The target is gamma-glutamylcyclotransferase from Gammaproteobacteria.

Target sequence: MSSQFYFAYGSNMNPARMQARELHFRSAHRAHLPGYELCFNKQSHSRPEVAYANIRPASGAVVEGVLYQLADTAAVAGMDVYEGTPVRYSRECVHVWCDNRPVPAWVYMANPAYINNSLLPEERYLAHLLAGEAFLSPGYLARLRAQAASPSPDSDTTYDSNDGLRFNV

Starting minibinder: LEEKLKFLRFTREDVHEDHDNLMDFLDEIVELYEKSGGKNDEEFYKKIEELREFFTKKRKKKLKKLNKAIKEVKEEIEKEKKKKQ

A model of the two together, with the target as the first chain:
């Protein structure tokens, strides 16, 4: 099954992040996925102390996010690379609701091997979800603002060259 | 102007993080290949290295633009501080 639609519930809810990753899209609309809940339990492999967004089945719950109409099939391949699919996240087809209509869309769900429920998202990562505020209900947004997050430094202590190489983790 | 600097620094961290995750993903693909049969296919390893080089070049381009923008904003902040003295 091939679909040109992608439902983003994590950092890609920020359209600027989609653009920075060169994941081209034609439109972005608010949408929701009933029967799932947002959680922050997908462990980063490169930084094992932090978590990325995931969704899990939850009766009576709803995940809100952004429904992107992707510009081409290259955008799907690009997302797979950033998500480490199929190893880290699996790409699934679900129906999301947009304007009271079901739309088949790609969604990424964490592989169970990478789930760790003891972690927090970083402030920087959460800021991407908050940047999608135009697509979210006030109540959902309030819950995101209340999400516990670990701090993200905003200093230049690790960068002092033109190529921006890190000098520590 | 301070908020713009914070945003640019966060964006720079995003670029580093994406690159680290991509490199780790390529490492994991190699590990799985070797676990599944241990084929010493030189063409496979050459393609992996070509991908590493491709992503490294893209990261360098993004960081060069970001570091320039960060420098410019820091210089503007310094100018504003001197005007207020």
């Amino acid at each position: 099954m091939s679909s040109q639609f992608y439902f983003a519930y994590g950092s890609n809810m920020n359209p600027a992040r989609m653009q920075a990753r060169e994941l081209h899209f034609r439109s972005a609309h608010r949408a929701h996925l009933p029967g799932y809940e947002l959680c922050f339990n997908k462990q980063s492999h490169s930084r094992p102390e932090v978590a990325y967004a995931n969704i899990r089945p939850a009766s009576g719950a709803v995940v809100e996010g952004v429904l992107y109409q992707l510009a081409d099939t290259a955008a799907v391949a690009g997302m797979d690379v950033y998500e480490g699919t199929p190893v880290r996240y699996s790409r699934e087809c679900v129906h999301v609701w947009c304007d009271n209509r079901p739309v088949p869309a790609w969604v990424y769900m964490a592989n169970p091997a990478y789930i760790n429920n003891s972690l927090l998202p970083e402030e920087r990562y959460l800021a991407h979800l908050l940047a999608g505020e135009a697509f979210l209900s006030p109540g959902y947004l309030a819950r995101l603002r209340a999400q516990a997050a670990s701090p993200s430094p905003d200093s230049d202590t690790t960068y002092d060259s033109n190529d921006g190489l890190r000098f520590n983790v | 102007l301070e908020e713009k600097l914070k945003f640019l620094r966060f964006t720079r961290e995003d670029v580093h993080e994406d690159h680290d995750n991509l490199m780790d993903f390529l490492d994991e693909i190699v590990e799985l290949y070797e676990k599944s049969g241990g084929k010493n296919d030189e063409e496979f390893y050459k393609k992996i290295e070509e991908l590493r080089e491709f992503f490294t070049k893209k990261r360098k381009k993004k960081l060069k633009k970001l570091n320039k923008a960060i420098k410019e904003v820091k210089e503007e902040i310094e100018k504003e501080k001197k005007k207020k003295q």

All structures and binding effects described here are computed predictions, and none is an experimental finding.

## Round 1: Lys64→Leu

Judged against the starting design, the Lys64→Leu variant's predicted hold on the target is neither firmer nor looser. Lys64, on the binder's second helix, only grazes target Asn162, and leucine makes no lasting contact, so the charge seems to contribute little. The starting sequence remains the working design.

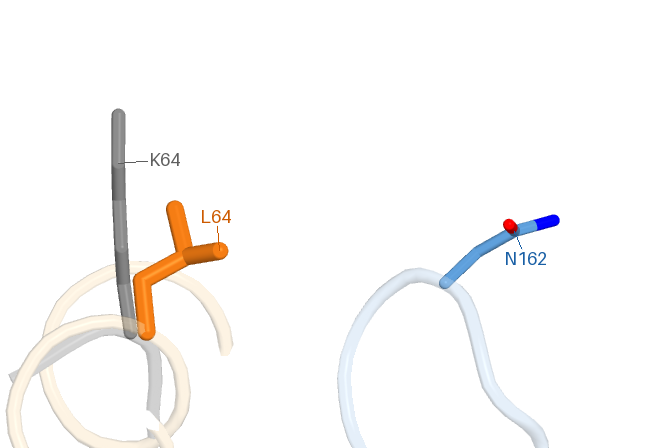
Lys64→Leu beside target Asn162, with the old side chain gray, the new one orange and the target blue. The close-ups each come from a single predicted structure, whose polar contacts are dashed; the text goes by what most predictions agree on, which may be fewer bonds.

## Round 2: Glu13→Arg, Glu17→Arg, Glu28→Asp

Versus the working design, the variant with Glu13→Arg, Glu17→Arg and Glu28→Asp is predicted to bind far worse. All three first-helix glutamates form salt bridges: Glu13 with target Arg166, Glu17 with target Arg47 and Arg124, and Glu28 with target Arg88. The variant cannot be placed reliably and is dropped. Two charge reversals facing arginines probably cause repulsion, although the shortened side chain at 28 may also matter.

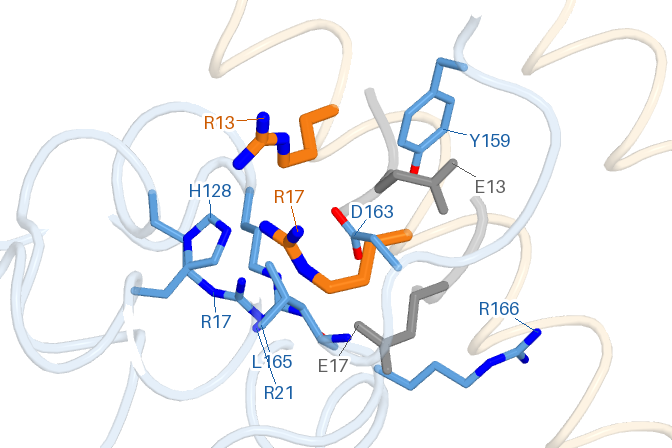
Glu13→Arg and Glu17→Arg, with target residues including Arg17, His128, Tyr159 and Arg166.

## Round 3: Arg12→Lys

Arg12→Lys appears detrimental to predicted binding. On the first helix, Arg12 forms a salt bridge with target Asp156 and rests against target Tyr159. Lysine keeps the charge but neither contact, suggesting that arginine's reach and flat guanidinium group matter here. Arg12 stays.

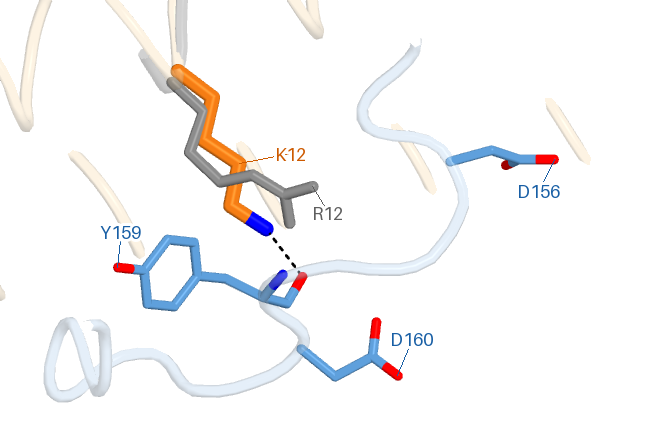
Arg12→Lys near target Asp156, Tyr159 and Asp160.

## Round 4: Asn67→Gln

The Asn67→Gln form of the binder is expected to grip the target about as tightly. Asn67, on the second helix, skims target Ser161 and Asn162. The longer glutamine hydrogen-bonds to the target's Asp160 backbone and lies against its Asp163 and Gly164. These added contacts bring no evident advantage, and the change is not kept.

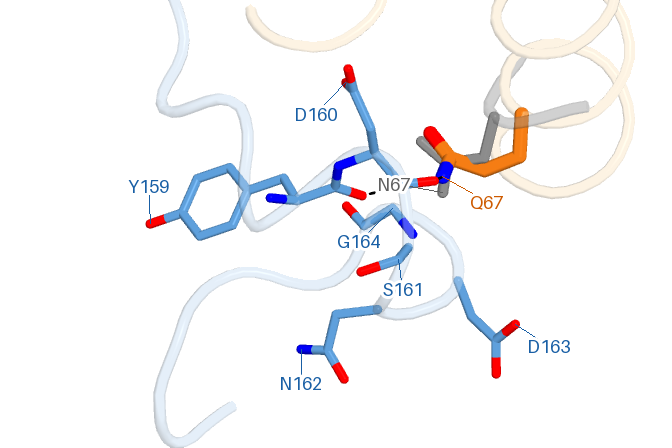
Asn67→Gln along the target stretch from Tyr159 to Gly164.

## Round 5: Leu63→Pro

With Leu63→Pro in place, the modelled binder plausibly binds worse. Leu63 lightly touches target Asn162, Asp163 and Gly164, and proline settles against Gly164. Elsewhere, binder Phe10 loses its packing with target Ser152, as does binder Glu17 with target Tyr52. Proline lacks a backbone amide hydrogen and may distort the second helix. Leucine is retained.

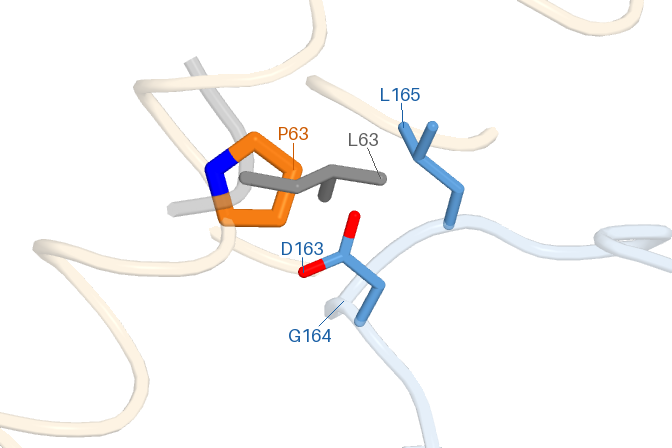
Leu63→Pro beside target Asp163, Gly164 and Leu165.

## Round 6: Glu13→Ala

Against the working design, the Glu13→Ala variant's computed hold is about the same. Alanine gives up a hydrogen bond to target Tyr159 and the salt bridge to target Arg166, but still touches target Arg124. Those polar contacts seem dispensable, perhaps because they barely repay the cost of shedding water. The change is not carried forward.

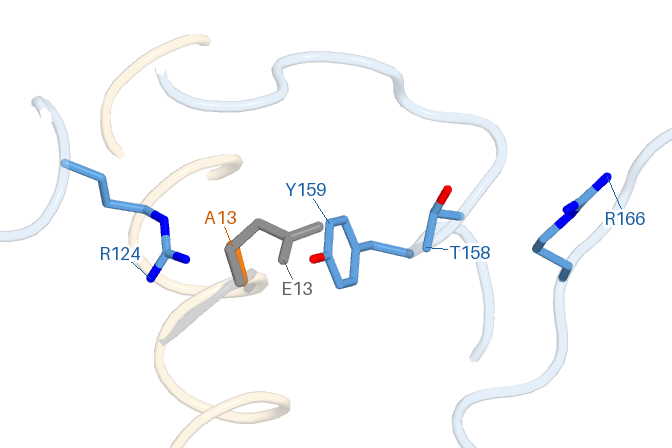
Glu13→Ala among target Arg124, Thr158, Tyr159 and Arg166.

## Round 7: Glu13→Gln, Lys58→Ala, Ile70→Val

The variant combining Glu13→Gln, Lys58→Ala and Ile70→Val is predicted to bind worse than the working design. Gln13 hydrogen-bonds to target Arg124 and stays against target Tyr159, without the old salt bridge. On the second helix, Ala58 loses lysine's salt bridge to target Glu22, and Val70 loses a faint contact with target Asp156. Position 13 tolerates alanine, which points toward the two shortened side chains, but neither is tested alone. The set is discarded.

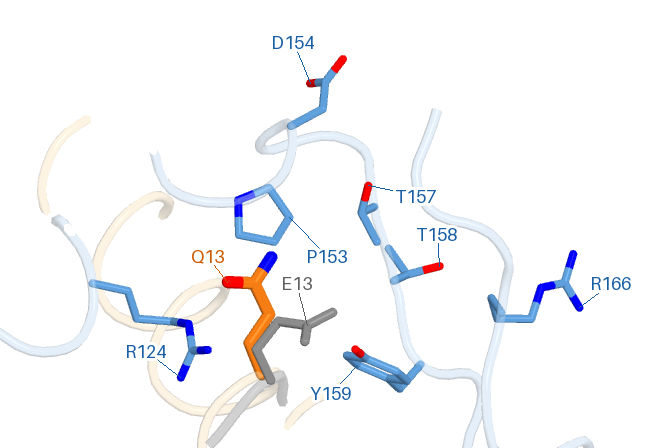
Glu13→Gln, with target residues including Arg124, Tyr159 and Arg166.

## Round 8: Asp14→Pro

Asp14→Pro appears harmful to modelled binding. Asp14 occupies a basic patch of the target, pairing with Arg17 and Arg124 and hydrogen-bonding to His128. Proline merely rests against Arg17 and His128. The binder shifts, and its Arg9 loses a salt bridge to target Asp156. Both the missing charge and strain in the first helix could contribute. Asp14 stays.

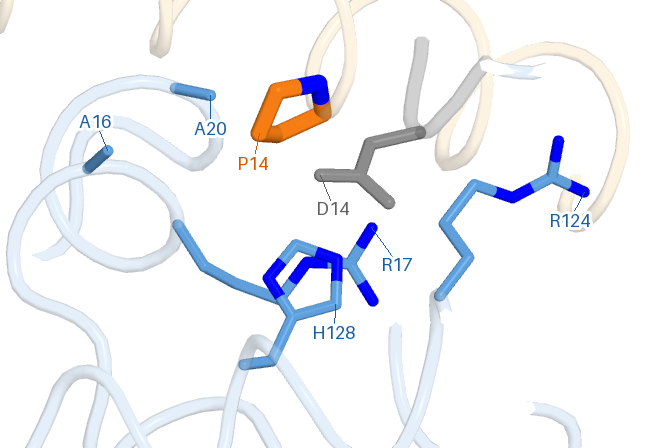
Asp14→Pro near target Arg17, Arg124 and His128.

## Round 9: Phe10→Ile, Lys62→Arg, Leu63→Lys

The form carrying Phe10→Ile, Lys62→Arg and Leu63→Lys is expected to grip less tightly. The first helix's Phe10 lies against target Arg124 and Ser152, whereas isoleucine only brushes target His128. Arg62 keeps lysine's hydrogen bond to the target's Ala20 backbone and adds a salt bridge to target Glu22, while Lys63 loses leucine's light contacts. The binder also changes position. Losing the aromatic ring is one possible cause, but the effects cannot be separated. None of the changes is kept.

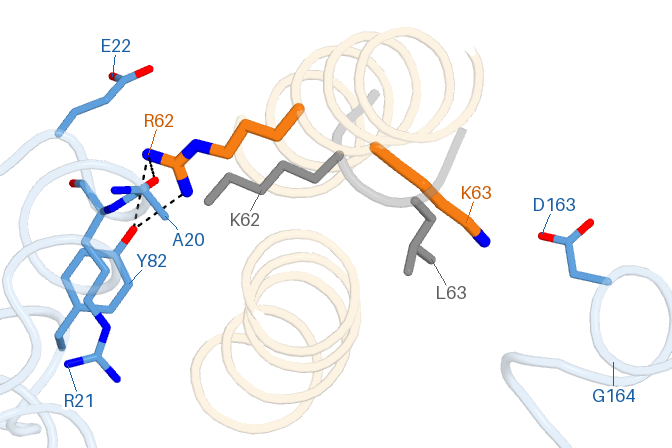
Lys62→Arg and Leu63→Lys, with target residues including Ala20, Glu22 and Asp163.

## Round 10: Leu22→Ile

With Leu22→Ile in place, the prediction is that the binder plausibly binds better. Either side chain reaches from the first helix to target Val81 and Tyr82, but binder Phe55 now also meets Val81. Isoleucine's different branching may adjust the fit of this hydrophobic cluster, though such similar contacts explain little. This variant becomes the working design.

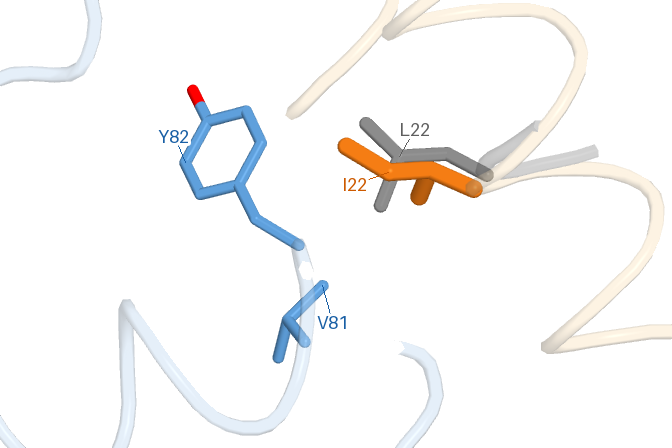
Leu22→Ile against target Val81 and Tyr82.

## Round 11: Lys6→Arg

Judged against the new working design, the Lys6→Arg variant's predicted hold is far looser. Lys6, early in the first helix, has no persistent target contact in this design, and the arginine variant yields no trustworthy bound arrangement. The contacts do not explain so large a loss. Lys6 stays.

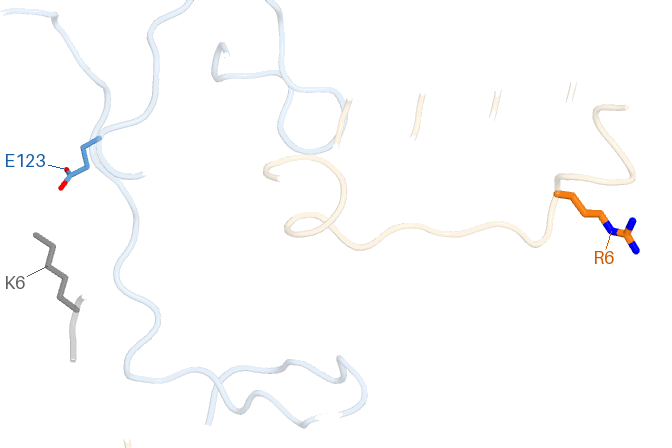
Lys6→Arg near target Glu123, with the variant overlaid on the earlier design's pose.

## Round 12: Glu28→Leu

Versus the working design, the Glu28→Leu variant is computed to bind far worse. Glu28 pairs with target Arg88 and hydrogen-bonds to target Tyr114. Leucine can do neither, and the binder's placement becomes uncertain. Together with round 2, this suggests a need for a carboxylate here, possibly at glutamate's full reach. Glu28 is retained.

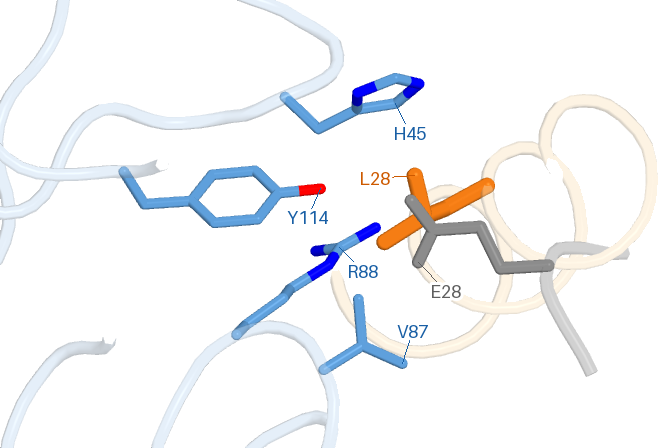
Glu28→Leu among target His45, Val87, Arg88 and Tyr114.

## Round 13: Lys58→Met

Lys58→Met appears beneficial to predicted binding. Methionine trades the salt bridge with target Glu22 for packing against that same residue. Binder Phe55 gains contact with target Tyr82, and binder Lys6 with target Asp154. Since alanine makes no lasting contact in round 7, side-chain length may matter more here than charge. Met58 joins the working design.

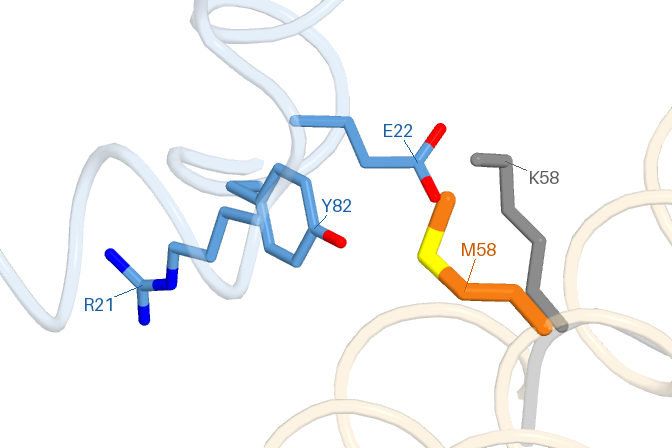
Lys58→Met beside target Arg21, Glu22 and Tyr82.

## Round 14: Asp24→Gly, Phe25→His, Ile29→Leu

The form with Asp24→Gly, Phe25→His and Ile29→Leu, all on the first helix, is modelled to grip more tightly. Phe25 lies against target Gly84, Thr85 and Val87. Histidine instead hydrogen-bonds to the target backbone at Val81, Tyr82 and Gly84, and nestles against target Glu83, Gly84 and Arg88. Gly24 gives up a hydrogen bond to target His45, and position 29 exchanges a glancing contact with target Val87 for one with Pro86. A polar ring meeting available backbone groups is an attractive explanation, but no variant isolates it. All three changes are carried forward.

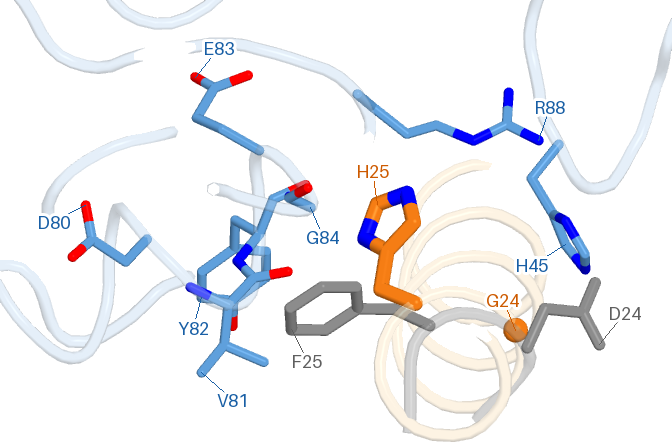
Phe25→His and Asp24→Gly, with target residues including His45, Val81, Tyr82 and Gly84.

## Round 15: Glu13→Leu, His25→Phe, Glu42→Lys

With Glu13→Leu, His25→Phe and Glu42→Lys in place, the modelled binder plausibly binds worse. Leu13 keeps contact with target Arg124 and adds target Pro153 and Thr158. Position 42, on the second helix, engages the target in neither form. Phe25 still packs around target Gly84 but forfeits histidine's hydrogen bonds, which supports a role for His25 without proving it. The working design is unchanged.

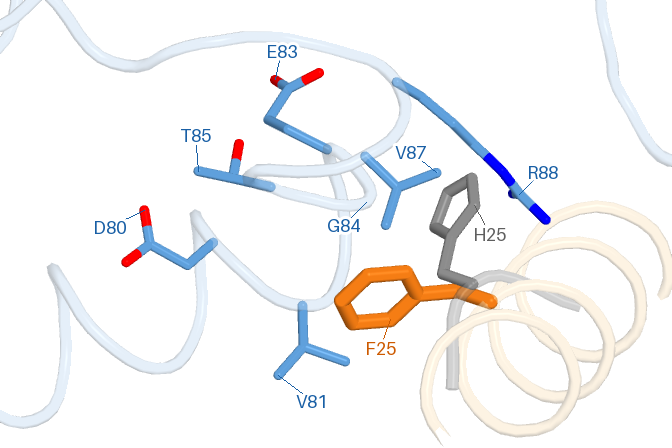
His25→Phe near target Val81, Gly84, Thr85 and Val87.

## Round 16: Ile22→Leu

Judged against the working design, the Ile22→Leu variant's predicted hold is neither firmer nor looser. Both residues sit against target Val81 and Tyr82. Binder Leu26 now also reaches Val81, while binder His25 loses contact with target Arg88. Isoleucine's earlier advantage may therefore depend on the surrounding residues. Ile22 stays.

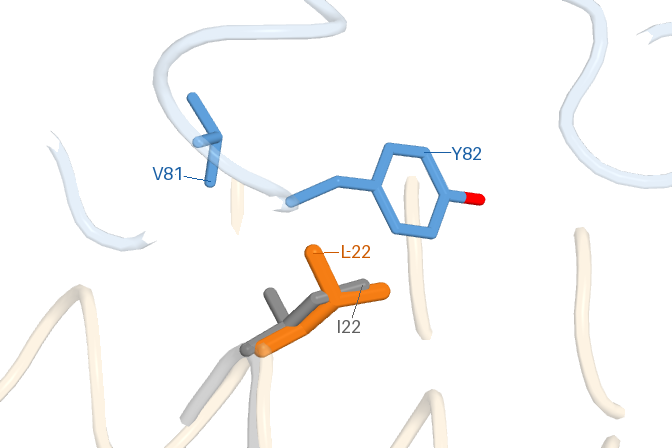
Ile22→Leu against target Val81 and Tyr82.

## What the target wants from a binder

The best design is that of round 14, predicted to bind far better than the start. It carries Leu22→Ile, Asp24→Gly, Phe25→His, Ile29→Leu and Lys58→Met.

Final sequence: LEEKLKFLRFTREDVHEDHDNIMGHLDELVELYEKSGGKNDEEFYKKIEELREFFTKMRKKKLKKLNKAIKEVKEEIEKEKKKKQ

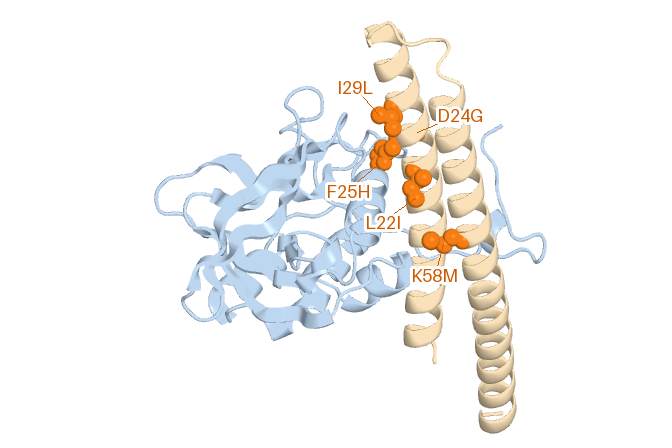
The final complex, with the target pale blue, the binder pale orange and the side chains that differ from the start as orange spheres.

The predictions favor a first helix that presents acids to the target's arginines: binder Asp14 and Glu17 to Arg124, Glu28 to Arg88, and Asp18, which is never varied, to Arg17 and Arg21. They also favor binder Arg12 facing the target's aspartates, and possibly an aromatic ring at 10.

Around target Val81 and Tyr82, the preference is for a branched hydrophobic residue at binder position 22, supported by binder Phe55, and probably a hydrogen-bonding histidine at 25. On the second helix, methionine at 58 is favored against target Glu22. Binder positions 13, 64 and 67 tolerate the single changes tried.

The predictions weigh against proline within either helix, lysine at 12, leucine at 28, arginine at 6 and, less certainly, positive charges facing the target's arginine cluster.